# An antibody against an aminopeptidase, edit by edit

The starting design is an antibody Fv that sits across several helices and loops of an aminopeptidase. All structures and outcomes here come from computer models, and none has been checked in the lab.

Target: MRKDKKQVIGDEIGDAQIKLFLDFEPVDATSPSLHKLIKAYRGLRIDDFERFLTFFVEAGLDLDGKDEHGNDFVALIKDQRNAADYIELIEKARG

Starting design: VH: QVQLVQSGAEVKKPGASVKVSCKASGYTSGLDFMNWVRQAPGQGLEWMGEIILDTGDTYYDEKFQGRVTMTRDTSISTAYMELSRLRSDDTAVYYCAREISEGKDSDEYWGQGTTVTVSS VL: DIQMTQSPSFLSASVGDRVTITCRASQSISYFLAWYQQKPEKAPKRLIYKASNLESGVPSRFSGSGSGTEFTLTISSLQPEDFATYYCQQDLGLPLTFGQGTKLEIK

Here is the predicted structure of the unmutated complex.
């Protein structure tokens, strides 16, 4: 329910297209898992992000990845007005 | 080699719509993000929105929500930005900018810009 | 929305000078910052991505540093072709936002 993140969807996207987000890599010593989470947050609407997290966890990636300042996914996005539902999903996935 | 070629300059009256095209050349297997950025005369850069070329998903800046539509036609490697209900302060150069990410590499390409003039 | 503030807005310098431009984010953006150069009547050109990574073909006199909320673009020895407007941009969150720009002119 991300009111401010309005999307116009052309084609229905499938698992293969969502899994492309698992292929993003950082250039340096940045957490690969955190990088993938941020790119998916930017690129996927909430219901596709939920499915992305299923694949993310199945791939053994780290839901708690941190940057060099100790910030995880939640810490980085919490003050953005559209972040609440994404935070709820990742915290649910964390258990 | 990736190149972005945009449609030509447009002159419009207030209330009309404009549709700018951005044709990509070159082939890539990575995820493609197409951004639309505009620049009013003498002003800075203003991000309008993005379309993810692989999925068709779009995200618009709130100030353009309801007036902007971004689409793509993968069969001809072309993205489109349409802005409706034009007003004089929509006069600007409109750029498409493509970000291609494959593994560790991240390349970015810009179109040449399309001048849209809105005048009575 | 994440606001990006550049300083200075205008800078006059001579060939050979060391130039520093600062960009501040209204909240932490980690390393999700890019620097752009734009010359008159041309599209912007990305110089640096992820705060410190130099684009292919960009001269080594350009460097970027910082993370979190404060970032710096440095030109170690200014060349005639470096007179342009420079923008920072965050890409952590939507909408993507640019700083207001820094116009670098020859003294």
């Amino acid at each position: 329910m991300r009111k401010d993140k309005k999307q116009v969807i052309g084609d229905e996207i499938g698992d293969a297209q969502i899994k492309l987000f698992l292929d993003f890599e950082p250039v340096d010593a940045t957490s690969p898992s955190l990088h993938k989470l941020i790119k998916a947050y930017r690129g996927l609407r909430i219901d596709d992000f939920e499915r992305f997290l299923t694949f993310f966890v199945e791939a053994g990636l780290d839901l708690d990845g941190k940057d060099e300042h100790g910030n995880d996914f939640v810490a980085l996005i919490k003050d953005q007005r559209n972040a609440a539902d994404y935070i709820e999903l990742i915290e649910k996935a964390r258990g | 080699q990736v190149q972005l070629v945009q449609s030509g300059a447009e002159v419009k009256k207030p209330g009309a719509s404009v549709k700018v095209s951005c044709k990509a050349s070159g082939y890539t297997s990575g995820l493609d993000f197409m951004n639309w950025v505009r620049q009013a005369p003498g002003q800075g850069l203003e991000w309008m929105g993005e379309i993810i070329l692989d999925t068709g998903d779009t995200y618009y800046d709130e100030k353009f929500q309801g007036r902007v539509t971004m689409t793509r036609d993968t069969s001809i490697s072309t993205a489109y930005m349409e802005l409706s209900r034009l007003r004089s302060d929509d006069t600007a150069v409109y750029y498409c900018a493509r970000e291609i990410s494959e593994g560790k590499d991240s390349d970015e390409y810009w179109g040449q810009g399309t001048t849209v003039t809105v005048s009575s | 929305d994440i606001q990006m503030t550049q300083s200075p807005s205008f800078l006059s310098a001579s060939v050979g000078d060391r130039v520093t431009i600062t960009c501040r984010a209204s909240q932490s953006i980690s390393y999700f910052l890019a620097w752009y150069q734009q010359k008159p009547e041309k599209a912007p050109k990305r110089l640096i991505y992820k705060a410190s990574n130099l684009e292919s073909g960009v001269p080594s006199r350009f460097s970027g540093s910082g993370s979190g909320t404060e970032f710096t673009l440095t030109i170690s020895s200014l060349q005639p072709e470096d007179f342009a407007t420079y923008y920072c941009q965050q890409d952590l969150g939507l909408p993507l936002t640019f700083g207001q720009g820094t116009k670098l002119e020859i003294k």

Antibody residues carry H: or L: for the heavy or light chain, and target residues have no prefix. Numbering is sequential along each chain.

H:Leu31 and H:Phe33 cover a hydrophobic patch around Phe21 and Phe24, while H:Glu50, H:Asp57 and H:Glu99 form salt bridges with Arg42, Arg45 and Lys39, respectively. The light chain rests against Val27, His35, Ile38 and Leu76. Each design is built on and compared with the baseline, the best design so far.

## Light-chain loops and CDR-H3

L:S30K + L:G93K is expected to reduce affinity sharply. In the baseline, L:Ser30 hydrogen-bonds to Asp67 and leans on Leu76, while L:Gly93 grazes Tyr41 and Gln80. The edited antibody cannot be placed reliably on the target. Long, charged lysines may crowd these sites, but their effects cannot be separated.

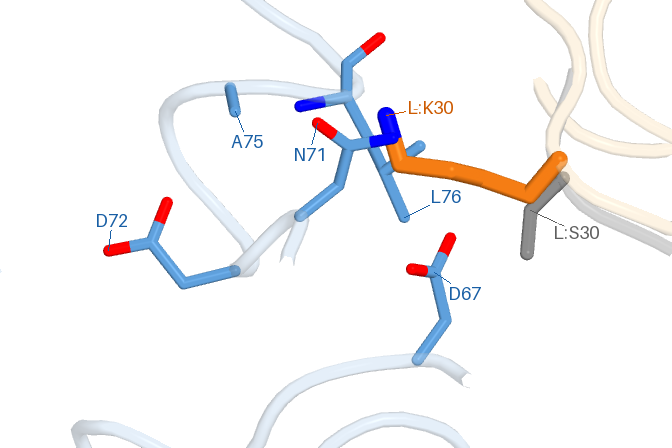
L:S30K overlaid on the baseline pose near Asp67 and Leu76, with the old side chain gray, the new one orange and target residues blue. Throughout, dashed lines are the polar contacts of just the one model drawn; only those that persist from model to model count as bonds in the text.

With H:S101W + L:G93T, predicted affinity is also far lower. H:Ser101 originally lies against Phe24, and again the edits leave no dependable pose. Tryptophan may be too large here, or L:Gly93, replaced in both designs, may have no room for a side chain.

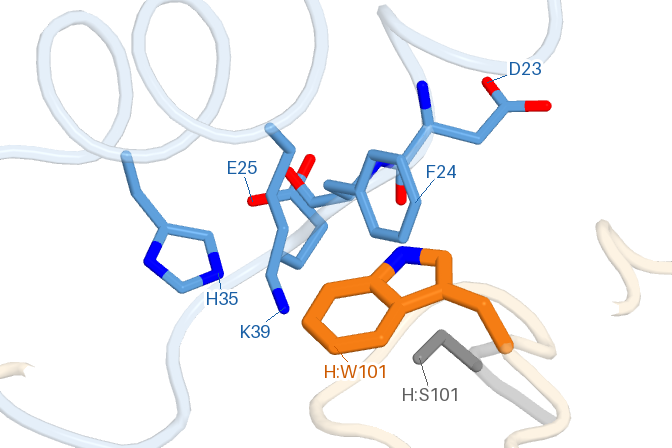
H:S101W beside Phe24, Glu25 and Lys39.

H:E99Y leaves predicted affinity about the same and is not kept. The salt bridge to Lys39 gives way to glancing contact with Lys39 and Arg42. Elsewhere, H:Asp105 gains a hydrogen bond to His35 and L:Leu94 loses its packing against Arg42, so gains and losses may cancel.

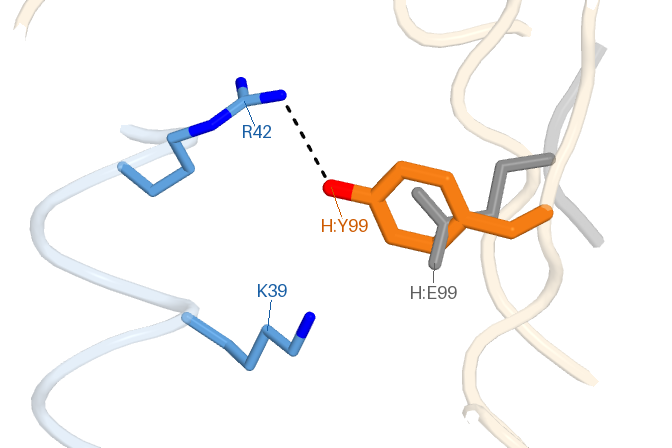
H:E99Y with Lys39 and Arg42.

Predicted affinity falls with L:N53L + L:D91N. The leucine sits against Val27 as L:Asn53 does, and L:Asn91 makes a backbone hydrogen bond to Arg42, which the aspartate only brushes. These contacts do not explain the decline, though removing a negative charge near an arginine could contribute.

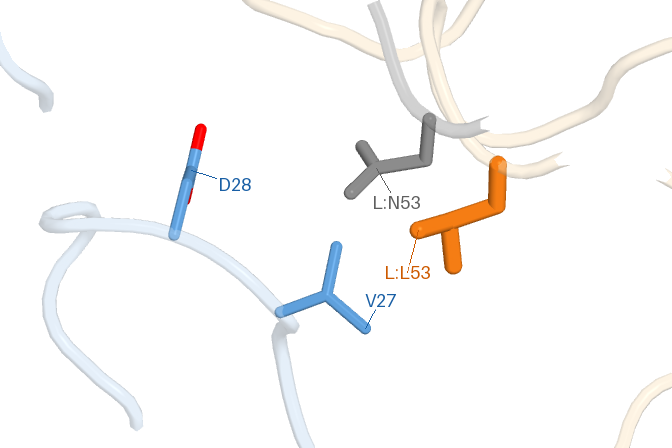
L:N53L next to Val27 and Asp28.

L:K50H is expected to enhance affinity greatly, and this design becomes the baseline. The lysine in CDR-L2 hydrogen-bonds to the Glu25 backbone and lies along Val27, whereas histidine only skims His35. The pose shifts, and H:Glu99 loses its bridge to Lys39. Since these contacts are reduced, the benefit may come from a shorter, mostly neutral side chain letting the whole antibody settle differently.

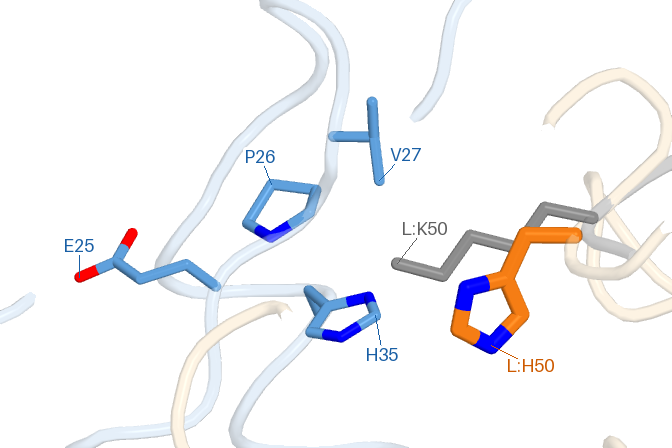
L:K50H among Glu25, Val27 and His35.

For L:N53W, predicted affinity is much lower. The asparagine contacts Val27, but the tryptophan meets Arg45, with the antibody in a different pose altogether. The large ring plausibly fits poorly in the original arrangement.

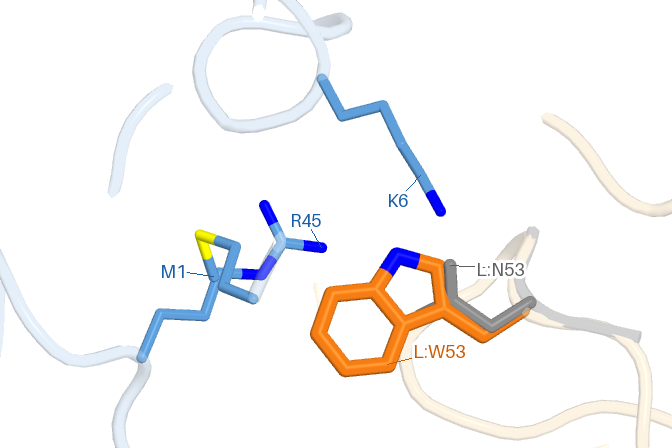
L:N53W near Met1, Lys6 and Arg45, with the baseline antibody laid onto the new pose.

## CDR-H1 and CDR-H2

H:G30R makes little difference to predicted affinity, so the baseline stands. Glycine is just within reach of Leu20, and arginine finds no lasting partner, which suggests a position at the rim of the interface.

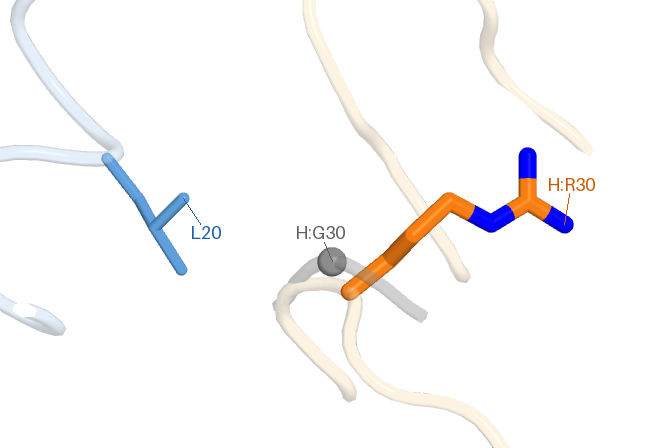
H:G30R near Leu20.

Predicted affinity is higher with H:D54V + H:T55S, and both edits are carried forward. H:Asp54 has a salt bridge to Lys5, which valine trades for packing against Gln17. Serine keeps the threonine's contact with Ile13 and adds a backbone-to-backbone hydrogen bond with Asp11. H:Asp57 also gains a hydrogen bond to the Gly10 backbone, and H:Phe33 picks up packing against Phe24. Less charge and a smaller neighbor may let CDR-H2 lie closer to the target's N-terminal loop, although neither edit can be credited alone.

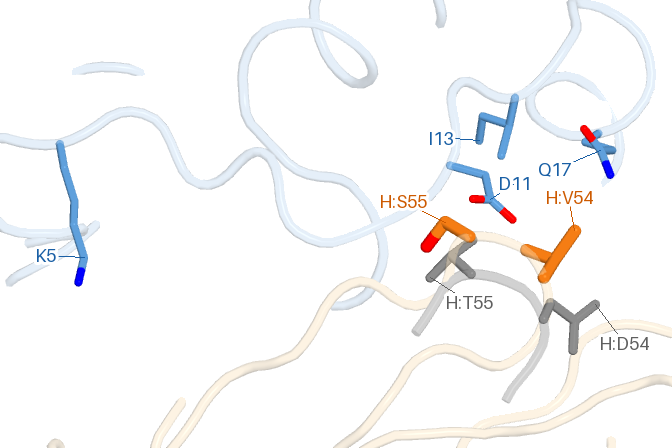
H:D54V + H:T55S with Lys5, Asp11, Ile13 and Gln17.

H:I52L is expected to enhance affinity and joins the baseline. Leucine makes less contact with Gly43 than isoleucine does. Around it, H:Glu50 gains a salt bridge to Lys6, H:Asp57 packs against that same lysine, and H:Val54 reaches Ile13. In exchange, H:Phe33 leaves Phe21 and Phe24, and L:Asp91 loses a backbone hydrogen bond to Arg42. Moving the side-chain branch away from the backbone may help CDR-H2 engage the N-terminal loop.

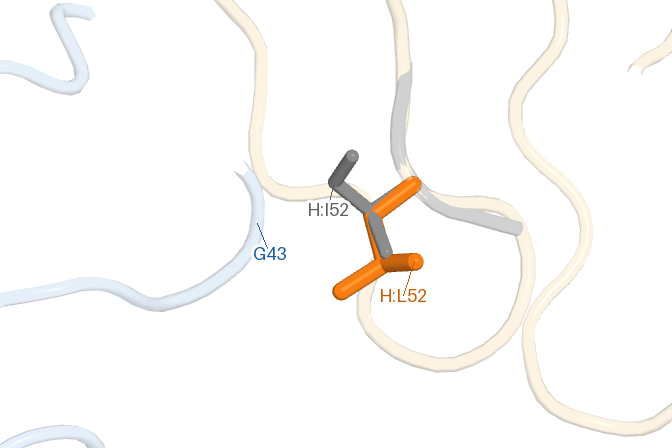
H:I52L beside Gly43.

## The edges near Glu25 and Leu76

With H:K104M, predicted affinity holds steady and the baseline is unchanged. Both side chains rest against Glu25, suggesting that the lysine's charge adds little. L:Asp91 swaps a salt bridge with Arg42 for a backbone hydrogen bond.

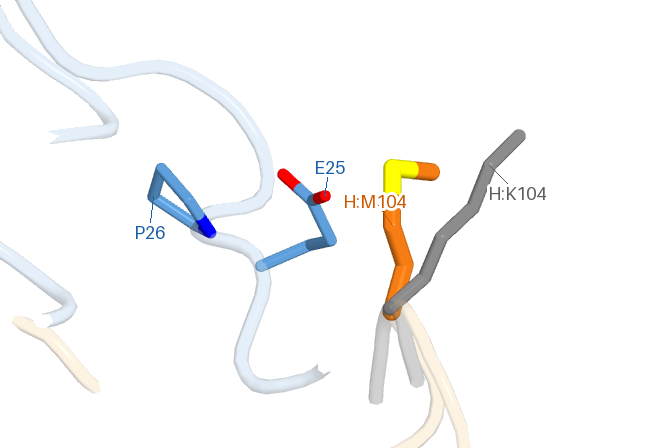
H:K104M alongside Glu25 and Pro26.

L:S28P is expected to leave affinity much as it is, and is not retained. Serine and proline both make only marginal contact with Asn71 and Leu76. The bridge from L:Asp91 to Arg42 disappears without evident cost.

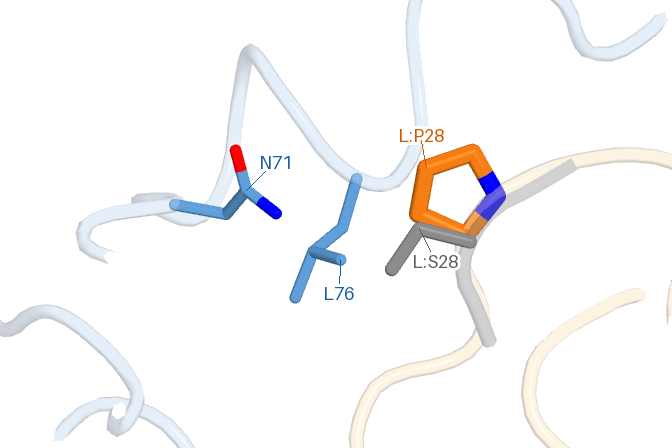
L:S28P near Asn71 and Leu76.

## Acidic residues facing Arg45 and Arg42

H:D57S lowers predicted affinity. Aspartate forms a salt bridge with Arg45, hydrogen-bonds to the Gly10 backbone and packs against Lys6, while serine merely brushes Val8, Ile9 and Gly10. H:Val54 also loses Ile13 and Gln17. Removing a negative charge close to Asp48 and gaining some packing elsewhere apparently cannot compensate.

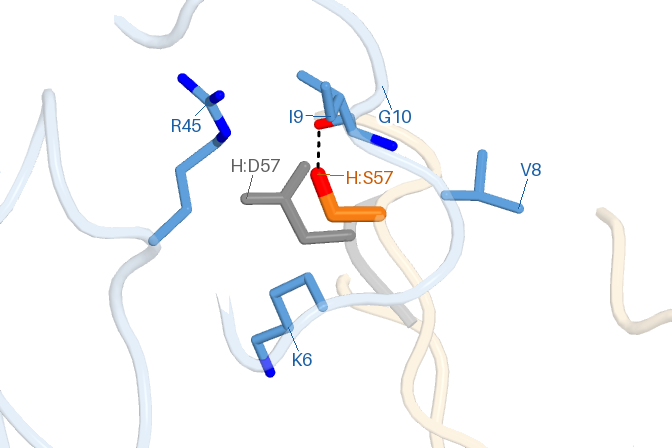
H:D57S with Lys6, Gly10 and Arg45.

Predicted affinity is essentially unchanged by H:E99A, which is not kept. In this baseline the glutamate pairs with Arg42, and alanine has no consistent contact. Arg42 also has H:Glu50 as a partner, which may make this bridge dispensable.

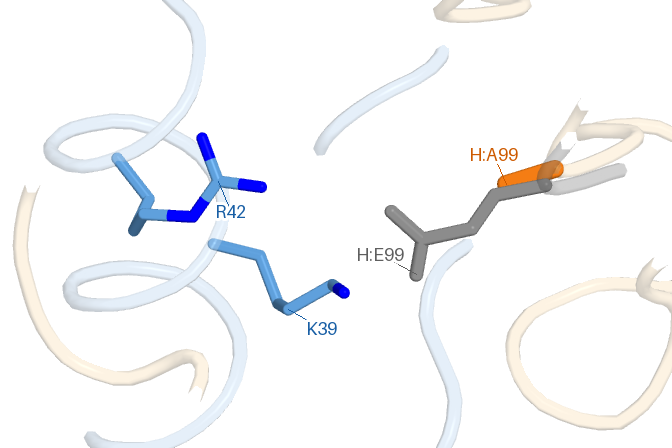
H:E99A near Lys39 and Arg42.

## CDR-H2 along the N-terminal loop

H:L52Y + H:Y59S is expected to reduce affinity greatly. Where leucine skims Gly43, the new tyrosine reaches Phe21, but serine gives up the packing of H:Tyr59 against Lys5 and Gln7. H:Glu50 and H:Asp57 lose Lys6, and H:Thr58 loses its backbone hydrogen bond with Gln7. A looser hold on the loop is the likely cause, and either edit could be responsible.

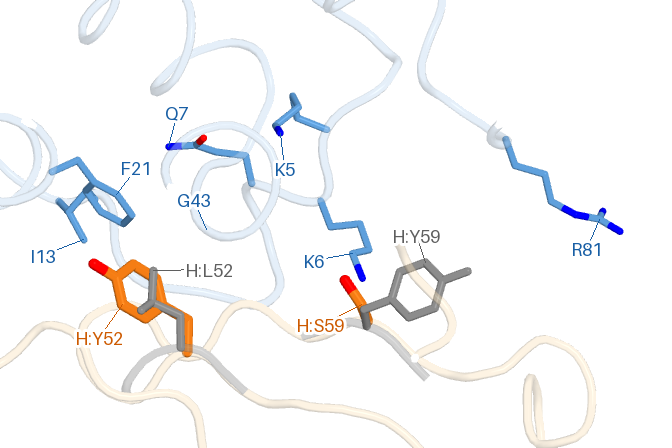
H:L52Y + H:Y59S among Lys5, Gln7, Phe21 and Gly43.

H:G56V has no clear effect on predicted affinity, so glycine stays. Both residues only graze Val8 and Gly10. Losses, including the bridge from H:Arg72 to Asp11, may be offset by new light-chain contacts with His35 and Arg42.

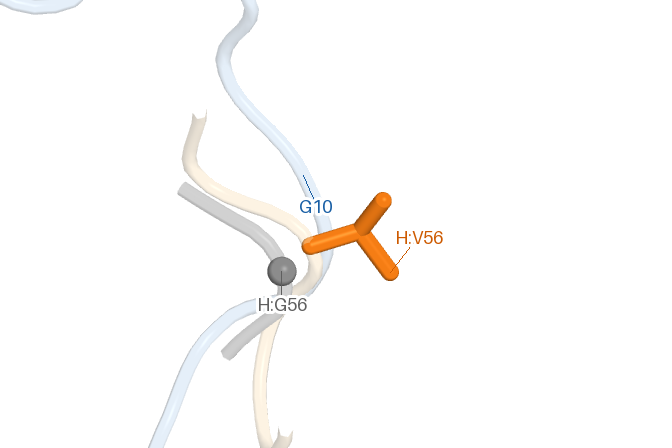
H:G56V next to Gly10.

For H:S55I + H:G56Y, predicted affinity is lower. Isoleucine packs against Gln17 in place of the serine's backbone bond with Asp11, and tyrosine reaches Gln7. The pose shifts, H:Glu50 loses Lys6, and H:Asp57 loses its contacts with Lys6 and the Gly10 backbone. The combined bulk seems to push the two loops out of alignment.

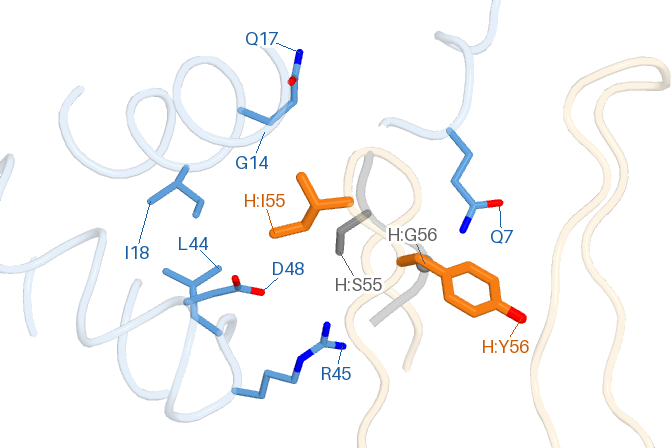
H:S55I + H:G56Y with Gln7, Gln17 and Arg45.

## The whole interface

The best design carries L:K50H + H:I52L + H:D54V + H:T55S. Its predicted affinity is far higher than the starting design's, and its interface is modelled with confidence.

Final design: VH: QVQLVQSGAEVKKPGASVKVSCKASGYTSGLDFMNWVRQAPGQGLEWMGEILLVSGDTYYDEKFQGRVTMTRDTSISTAYMELSRLRSDDTAVYYCAREISEGKDSDEYWGQGTTVTVSS VL: DIQMTQSPSFLSASVGDRVTITCRASQSISYFLAWYQQKPEKAPKRLIYHASNLESGVPSRFSGSGSGTEFTLTISSLQPEDFATYYCQQDLGLPLTFGQGTKLEIK

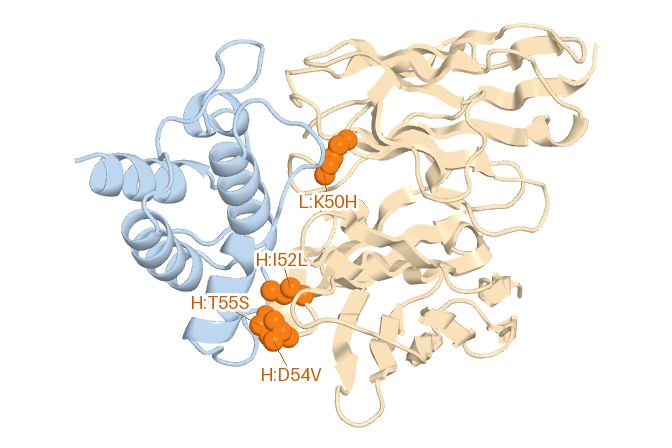
The final complex, with the target pale blue, the antibody pale orange and the side chains that differ from the start as orange spheres.

The predictions favor a binder that lies closely along the target's N-terminal loop. That means backbone hydrogen bonds from H:Ser55 and H:Thr58, modest aliphatic side chains at H:Leu52 and H:Val54, and the aromatic H:Tyr59 against Lys5 and Gln7. Acidic H:Glu50 and H:Asp57 meet the basic patch of Lys6, Arg42 and Arg45. Salt bridges appear unequal in value: replacing H:Asp57 costs predicted affinity, whereas H:Glu99 tolerates alanine or tyrosine.

On the light chain, the models strongly prefer L:His50 to lysine and L:Asn53 to tryptophan. H:Leu31 on the Phe21 and Phe24 patch and L:Phe32 against His35 and Ile38 supply nonpolar packing in both the starting and final designs, though no edit tests them.

The predictions argue against adding bulk that disturbs the pose or the pairing of CDR-H2 with the target, even when it makes a new contact. More tentatively, because those edits come in pairs, they favor keeping L:Ser30, L:Gly93 and H:Ser101 small.